Client: How does a nanobody grip a site that mixes acidic side chains, hydrophobic ones and exposed backbone? My target is coenzyme PQQ synthesis protein D (PqqD) from Eubacteriales.

Target: MDMKESVKLKKQLNVTDLSGEKVMIDFESGKYFMIKGAGNDIWDLIQEEITVEDIINRLLGEYDVSREECTASVQEFLGKLKELDFI

Starting nanobody: EVQLVESGGGVVQPGGSLRLSCAASGFTLSRRVMYWYRQAAGIERELIARIKSFDRTNYVDSVKGRFTISRDNSENTMYLQMNSLRAEDTGLYYCAKPKGLISLDDDDLIWGQGTLVTVSS

Folding the sequences together gives this model.
């Protein structure tokens, strides 16, 4: 995804918080998802419109990770959410 | 090479206490997301505690108020202080971390080998 592209969760899901980890069920697909690590922080950020670049910069401030690793991880996660039609 | 090694398990009476350690090598555990899991016989591994950036913590209800997760960055070690132990706390205790910054399921975790806690009279 383009670094300046904006994303926002466009689908309301049933979400349960298990000790800071989000578990959600997409009733259309019948699949469940458990988000680990910094994915939970991304999930919170995309409740409102935000750019890919801003997501990355926020995570670099929270986690001890290189920009390269952070960018790859964010792009992979957002790509999965797009594939699932959540964004 | 990333490795996690748990220690501190043992046999304890109900109401007793134990402190588990998770020694980390191959990465610096400060500001990283780290987990404690446990597995009782015949049951799937369950998440019991999480520590994240700036030592913010979360616990499942069954251990809240009894267990405390912490870390010592100078020792590169995470701890689980377990108080008021009960028979149902018996099991194999694991520390874990995500392989990368983000994981979408449990298959993306790095695990220690586990340390056994037995609570019996």
């Amino acid at each position: 995804m383009d670094m300046k592209e904006s994303v926002k969760l466009k689908k309301q899901l049933n979400v349960t918080d298990l000790s800071g980890e989000k578990v959600m069920i997409d009733f259309e697909s019948g699949k469940y998802f458990m988000i680990k690590g910094a994915g939970n922080d991304i999930w919170d950020l995309i409740q409102e419109e935000i750019t890919v670049e801003d997501i990355i910069n926020r995570l670099l401030g929270e986690y001890d990770v290189s920009r390269e690793e952070c960018t790859a991880s964010v792009q992979e996660f957002l790509g999965k959410l797009k594939e699932l039609d959540f964004i | 090479e990333v490795q996690l090694v748990e220690s501190g398990g043992g046999v304890v009476q109900p109401g007793g206490s134990l402190r588990l350690s998770c020694a980390a090598s191959g990465f610096t555990l400060s500001r990283r997301v780290m987990y404690w899991y446990r597995q009782a016989a015949g049951i799937e591994r369950e998440l019991i505690a999480r520590i994240k950036s700036f030592d913010r913590t979360n616990y499942v209800d069954s251990v809240k108020g009894r267990f405390t997760i912490s870390r010592d960055n100078s020792e590169n070690t995470m701890y689980l202080q377990m108080n008021s132990l009960r028979a149902e706390d018996t099991g194999l205790y694991y520390c874990a971390k995500p392989k990368g910054l983000i994981s979408l399921d449990d298959d993306d975790l790095i695990w220690g080998q586990g340390t056994l806690v037995t609570v019996s009279s």

Consultant: It has to pay for the water it displaces from polar groups while burying nonpolar surface. Structures and outcomes here are computed, so a prediction, not an assay, settles each verdict. Numbering runs sequentially along each chain, with no antibody scheme, and residues are the binder's unless marked as the target's.

Client: The start has no reliable pose to show contacts. Is Leu104Trp, in CDR3, favourable?

Consultant: Yes, it is predicted to be, and it becomes the working design. Trp104 rests against target Ile35, Phe77 and Lys80, where its broad ring probably anchors the loop.

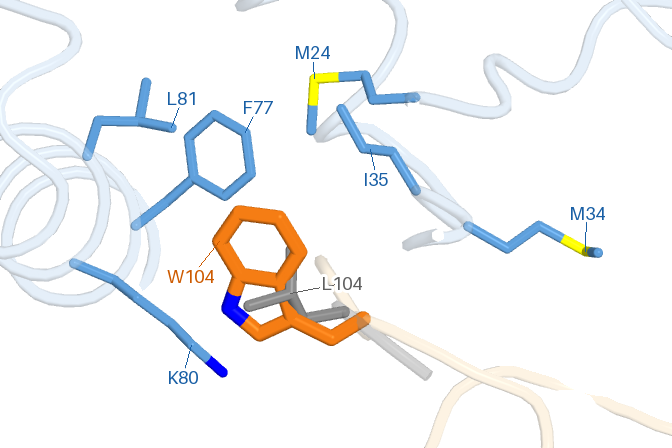
Leu104Trp beside target Ile35, Phe77 and Lys80, with the old side chain gray, the new one orange and target residues blue. Dashes in these pictures mark polar contacts in a single prediction; the text goes by what most predictions agree on, which may be fewer bonds.

Client: Ser53 in CDR2 hydrogen-bonds to target Glu62, and Asp105 pairs backbones with target Met34. Does Ser53Gly with Asp105Gly hold the target more firmly?

Consultant: More firmly, as modelled, and both carry forward. Gly53 only grazes target Glu62 and Tyr63, while Gly105 keeps the backbone bond. Less crowding may help, but neither mutation can be credited alone.

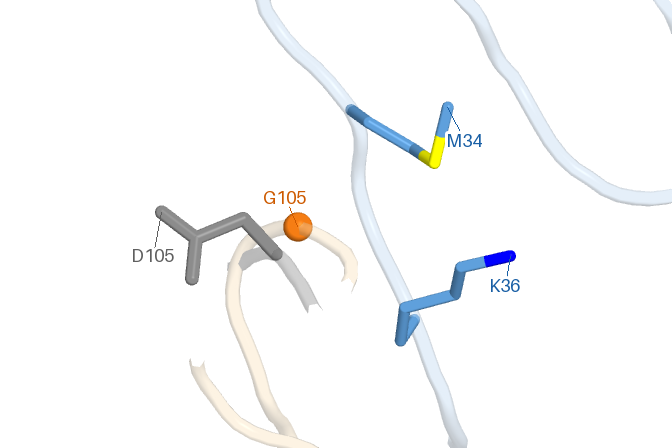
Asp105Gly beside target Met34 and Lys36.

Client: Lys52 in CDR2 forms a salt bridge with target Asp41. What happens with Lys52Ser?

Consultant: Predicted binding deteriorates sharply, and no dependable pose remains. Serine presumably lacks both the reach and the charge to engage that acid.

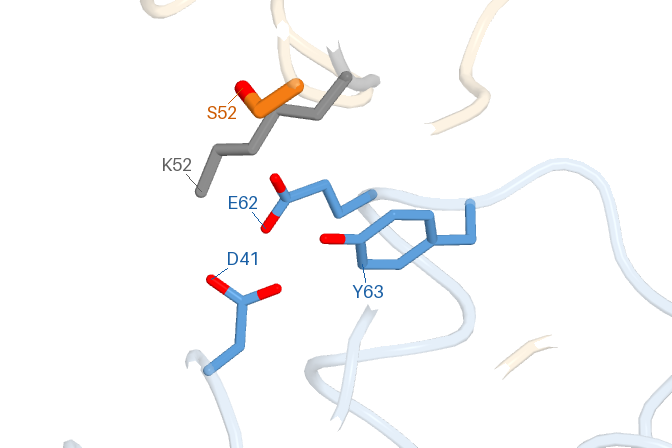
Lys52Ser beside target Asp41, Glu62 and Tyr63.

Client: Arg31 in CDR1 bonds to the backbone of target Gly61 and Glu62 and touches target Asp64. Does Arg31Thr, with Lys52Leu at that salt bridge, undermine the working design?

Consultant: Yes, in the prediction. Thr31 keeps only the touch on target Asp64, and Leu52 brushes target Tyr63. The lost polar bonds probably outweigh contacts gained elsewhere.

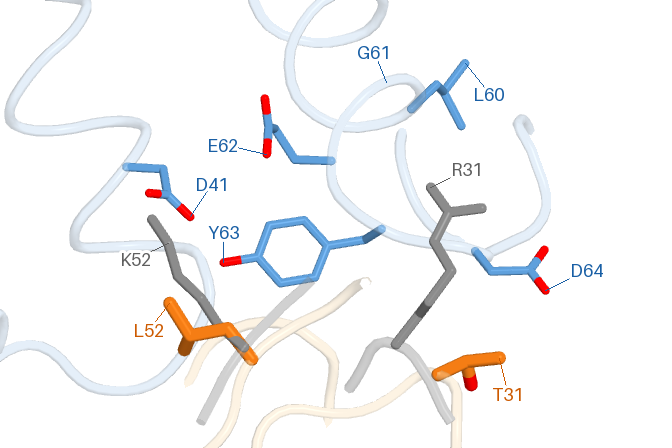
Arg31Thr and Lys52Leu beside target Asp41, Gly61, Glu62 and Asp64.

Client: Arg50 bonds to target Gly20's backbone and bridges to target Glu21, while Leu109 lies against target Lys36. Is Arg50Lys with Leu109Trp a gain or a loss?

Consultant: A large computed loss. Trp109 still meets target Lys36, but Lys50 gives up both partners, and Arg31 loses backbone bonds. Arginine's branched tip may be needed, though this trial doesn't isolate it.

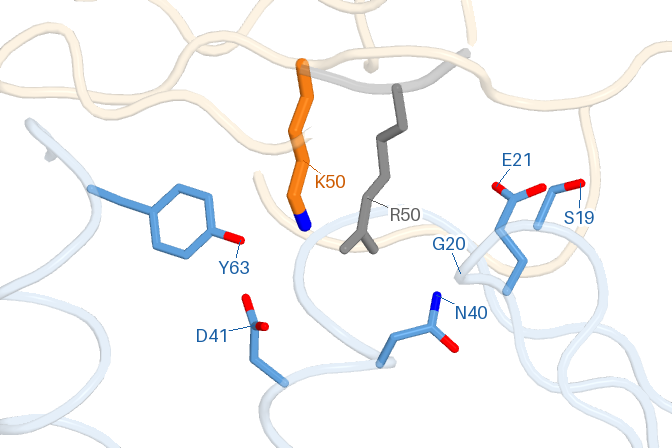
Arg50Lys beside target Gly20, Glu21 and Asp41.

Client: Arg32 bridges to target Glu69, and Ser103 pairs backbones with target Lys36. Tighter or looser after Arg32Lys and Ser103Gly?

Consultant: Tighter, by prediction, and both join the working design. Lys32 bridges to target Asp64 instead, Arg31 gains a backbone bond to that same residue, and Gly103 keeps its pairing. CDR1 may sit better, although either mutation could be responsible.

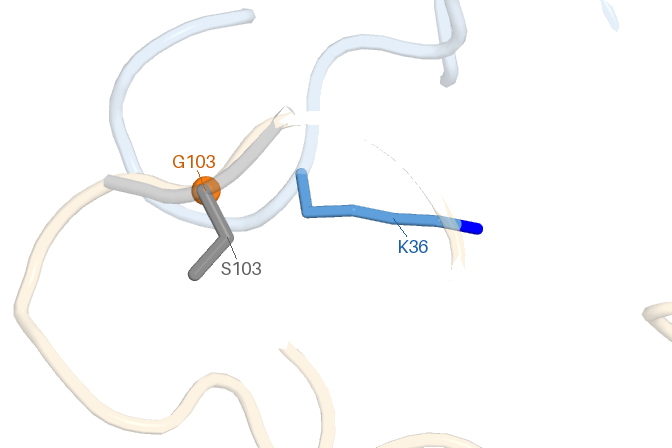
Ser103Gly beside target Lys36.

Client: Gly53's backbone now bonds to target Glu62. Is the reversal Gly53Ser favourable?

Consultant: No, it is modelled as strongly unfavourable. Serine bonds to target Glu62, but Lys52 loses its own bridge to that acid, and Arg31 loses contacts with target Tyr63 and Asp64. Even a small side chain seems to displace its neighbours.

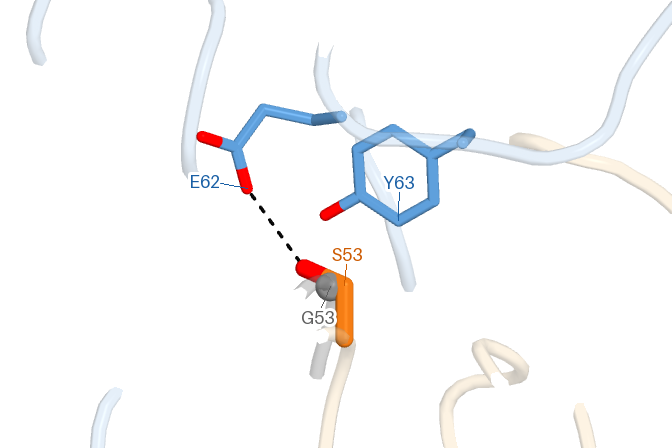
Gly53Ser beside target Glu62 and Tyr63.

Client: Tyr59's backbone bonds to target Ser19. Does Gly53Ser together with Tyr59Asp bind more firmly than the working design?

Consultant: Much less firmly, the prediction says. Asp59 retains the bond and Ser53 touches target Glu62, but Arg31 suffers the same losses, which points to the serine again.

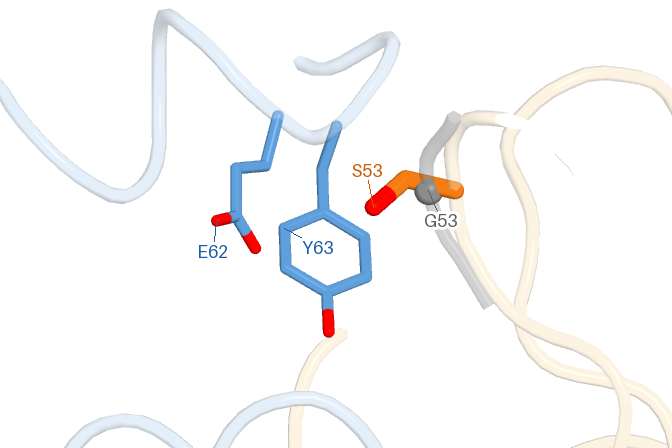
Gly53Ser in the double mutant, beside target Glu62 and Tyr63.

Client: In CDR2, Phe54 touches target Glu62 and Asn58 touches target Ser19. What happens with Phe54Ile and Asn58Asp?

Consultant: Binding is expected to stay level, so neither is adopted. Ile54's backbone bonds to target Glu62 and Asp58 keeps its contact, while Lys52 loses its bridge to target Glu62. These changes may offset each other.

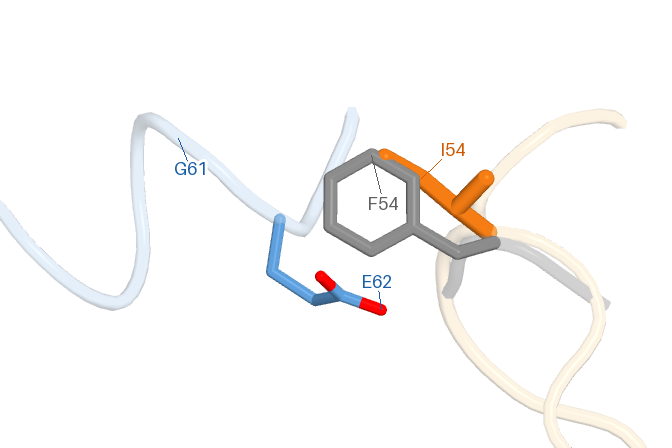
Phe54Ile beside target Gly61 and Glu62.

Client: Arg31 grips the target's backbone from Leu60 to Glu62, and Lys52 bridges target Asp41 and Glu62. Do Arg31Trp and Lys52Glu undermine that?

Consultant: Yes, severely: the predicted complex has no reliable pose. Glutamate probably repels those acids, and tryptophan cannot reproduce arginine's hydrogen bonding.

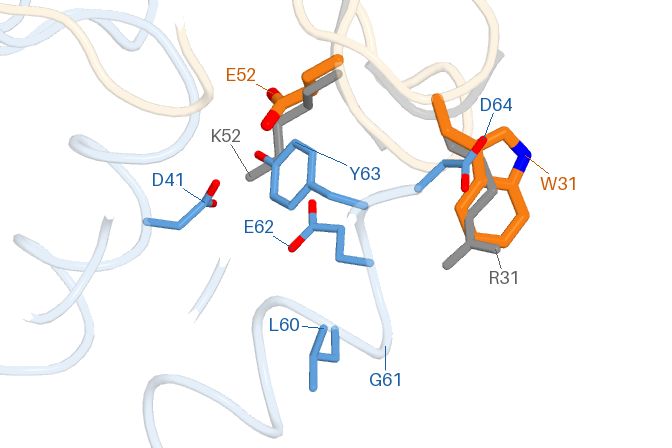
Arg31Trp and Lys52Glu beside target Asp41, Leu60, Gly61 and Glu62.

Client: Ser30 hardly reaches target Asp64, and Gly103 pairs with target Lys36. Is Ser30Arg with Gly103Phe a gain or a loss?

Consultant: A heavy predicted loss. Arg30 finds no lasting partner, Phe103 presses on target Lys36 and Gly37, and the binder shifts, costing Arg31 contacts. The ring may prise the paired backbones apart.

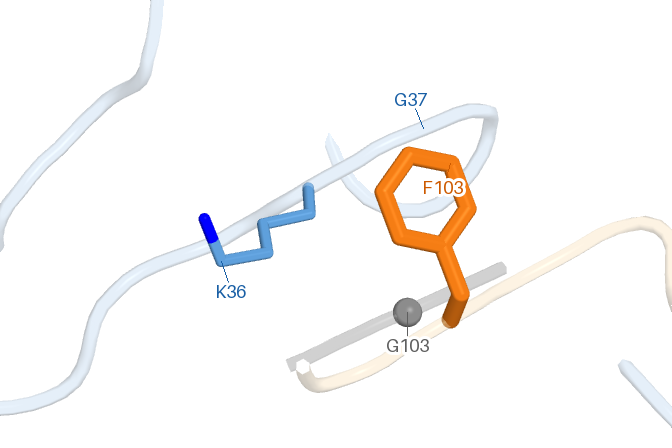
Gly103Phe beside target Lys36 and Gly37.

Client: Gly53 bonds to target Glu62, and Trp104 covers target Ile35, Phe77 and Lys80. Tighter or looser with Gly53Ala and Trp104Leu?

Consultant: Far looser, as computed. Leu104 no longer reaches target Lys80, and Ala53 leans on target Glu62 while Arg31 loses contacts. Reduced coverage and added crowding could both contribute.

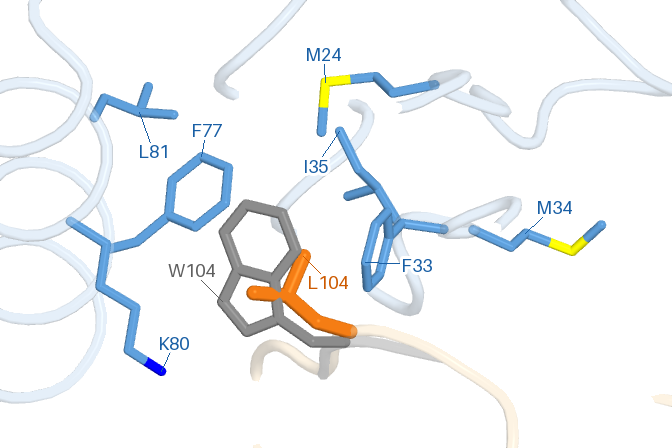
Trp104Leu beside target Ile35, Phe77 and Lys80.

Client: Ile102 nestles among target Ala38, Gly39, Ile42, Ser73 and Phe77, next to Gly103's backbone pairing. Is Ile102Val with Gly103Met favourable?

Consultant: No, markedly unfavourable in the prediction. Val102 loses target Ile42 and Ser73, Met103 keeps the pairing but adds bulk against target Lys36, and Arg31 loses bonds. This trial alone cannot divide the blame.

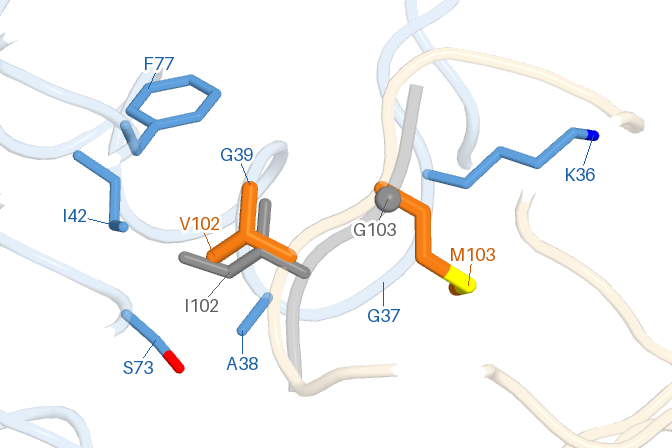
Ile102Val and Gly103Met beside target Lys36, Ile42, Ser73 and Phe77.

Client: Lys52Arg keeps the charge facing target Asp41 and Glu62. Is the target held more firmly?

Consultant: No, less firmly, as modelled. Arg52 bridges to target Asp41 and touches target Tyr63, but misses the second acid. Shape apparently matters alongside charge.

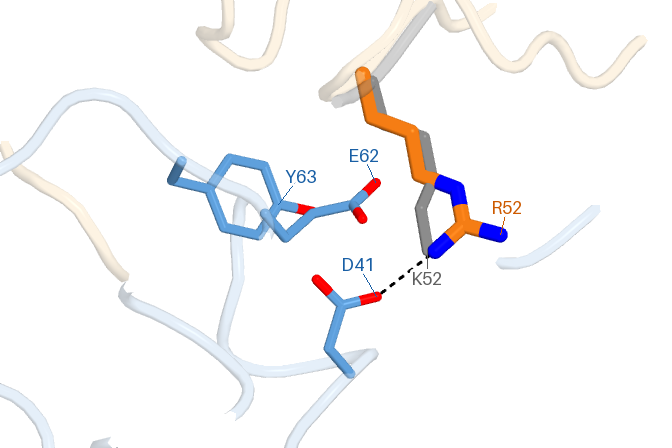
Lys52Arg beside target Asp41, Glu62 and Tyr63.

Client: What happens with Gly53Asn, where the backbone meets target Glu62?

Consultant: Predicted binding deteriorates greatly. Asn53 bonds to target Glu62 and touches target Tyr63, yet Arg31 and Lys32 lose their bonds to target Asp64. The local gains seem to come at CDR1's expense.

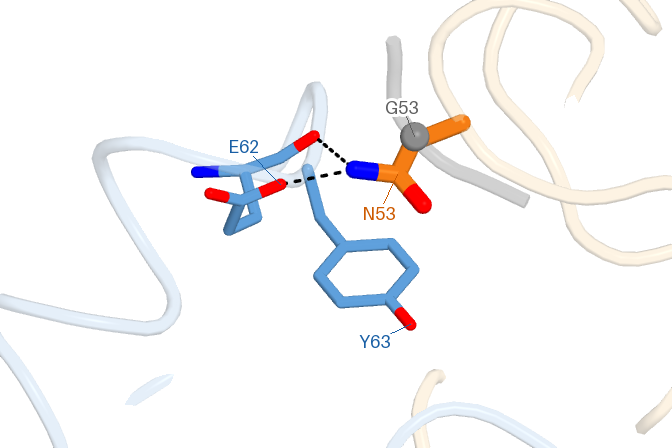
Gly53Asn beside target Glu62 and Tyr63.

Client: Arg31 holds the target from Leu60 to Asp64, and Gly105 pairs with target Met34. Do Arg31Gly and Gly105Lys undermine the working design?

Consultant: Yes, badly, by prediction. Lys105 preserves the pairing, but Gly31 merely skims the target and Lys32 loses its bridge. Removing arginine's hydrogen bonds is a plausible cause, though not an isolated one.

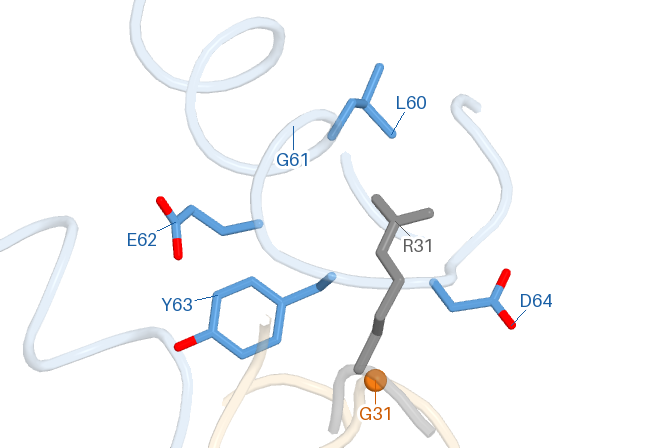
Arg31Gly beside target Leu60 through Asp64.

Client: Gly53Arg and Gly105Val replace the glycines bonded to target Glu62 and Met34. Gain or loss?

Consultant: A large modelled loss, with no trustworthy pose to explain it. Crowding at binder position 53 would fit the earlier trials, even with a complementary charge.

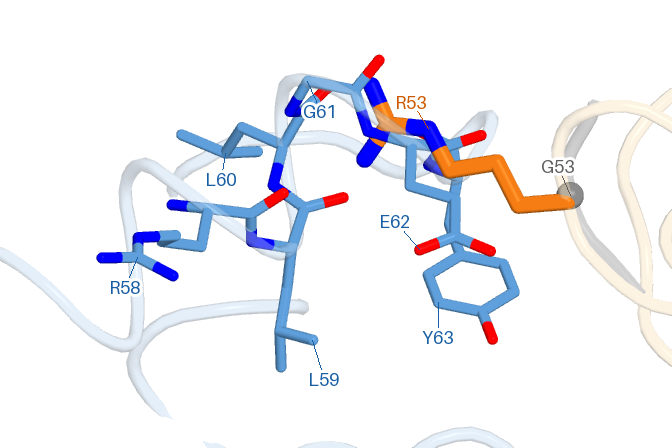
Gly53Arg laid onto the earlier design's pose, beside target Gly61, Glu62 and Tyr63.

Client: Ile102 sits against the target's helices, including Ile42 and Phe77, and Asp106 bridges to target Lys36. Tighter or looser after Ile102Val and Asp106Pro?

Consultant: Tighter, as computed, and both are kept. Val102 touches target Gly39, Ser73 and Phe77, Pro106 has no stable partner, and Pro98 gains target Gly37. The contacts don't readily explain the gain; proline may stiffen CDR3 in a useful shape.

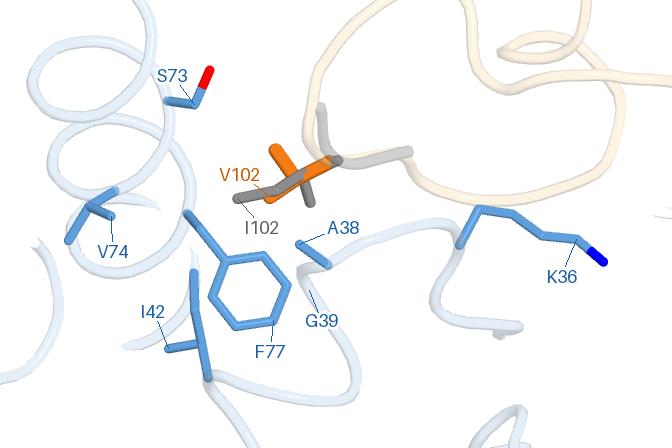
Ile102Val beside target Gly39, Ile42, Ser73 and Phe77.

Client: Tyr59 and Gly103 use their backbones to bond to target Ser19 and Lys36, respectively. Is Tyr59Phe with Gly103Arg favourable?

Consultant: No, it is predicted to be very unfavourable, and no convincing pose emerges. Bulk at binder position 103 is again suspect, although it always comes with another mutation.

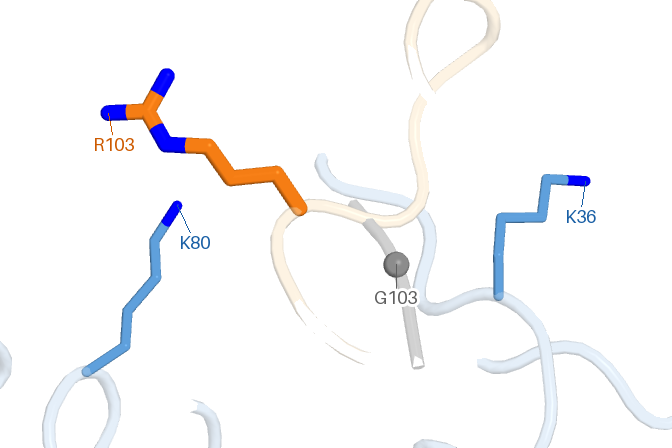
Gly103Arg laid onto the earlier design's pose, beside target Lys36 and Lys80.

Client: Which design comes out best?

Consultant: The one carrying Arg32Lys, Ser53Gly, Ile102Val, Ser103Gly, Leu104Trp, Asp105Gly and Asp106Pro. It is predicted to bind far better than the start, with a confidently modelled interface.

Final nanobody: EVQLVESGGGVVQPGGSLRLSCAASGFTLSRKVMYWYRQAAGIERELIARIKGFDRTNYVDSVKGRFTISRDNSENTMYLQMNSLRAEDTGLYYCAKPKGLVGWGPDDLIWGQGTLVTVSS

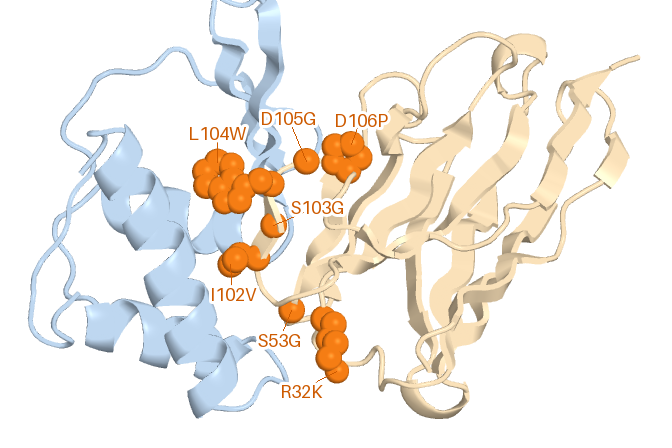
The final complex, with the target pale blue, the binder pale orange and side chains that differ from the start as orange spheres.

Client: So what does this target want from a binder?

Consultant: The predictions favour a CDR3 that combines backbone pairing with hydrophobic packing. Gly103 and Gly105 lie along the target's strand at Lys36 and Met34. Between them, the large aromatic Trp104 covers target Ile35, Phe77, Lys80 and Leu81, while the aliphatic Leu101 and Val102 fit against the target's helices.

They also favour precisely placed positive groups: Lys52 between target Asp41 and Glu62, Arg50 at target Glu21, Lys32 at target Asp64, and Arg31 on the backbone of target Gly61 and Glu62. They argue against replacing Lys52 or adding a side chain to Gly53 and, less directly, against bulk at binder position 103 or giving up Arg31 or Arg50. A new contact is a poor trade when it unseats these neighbours.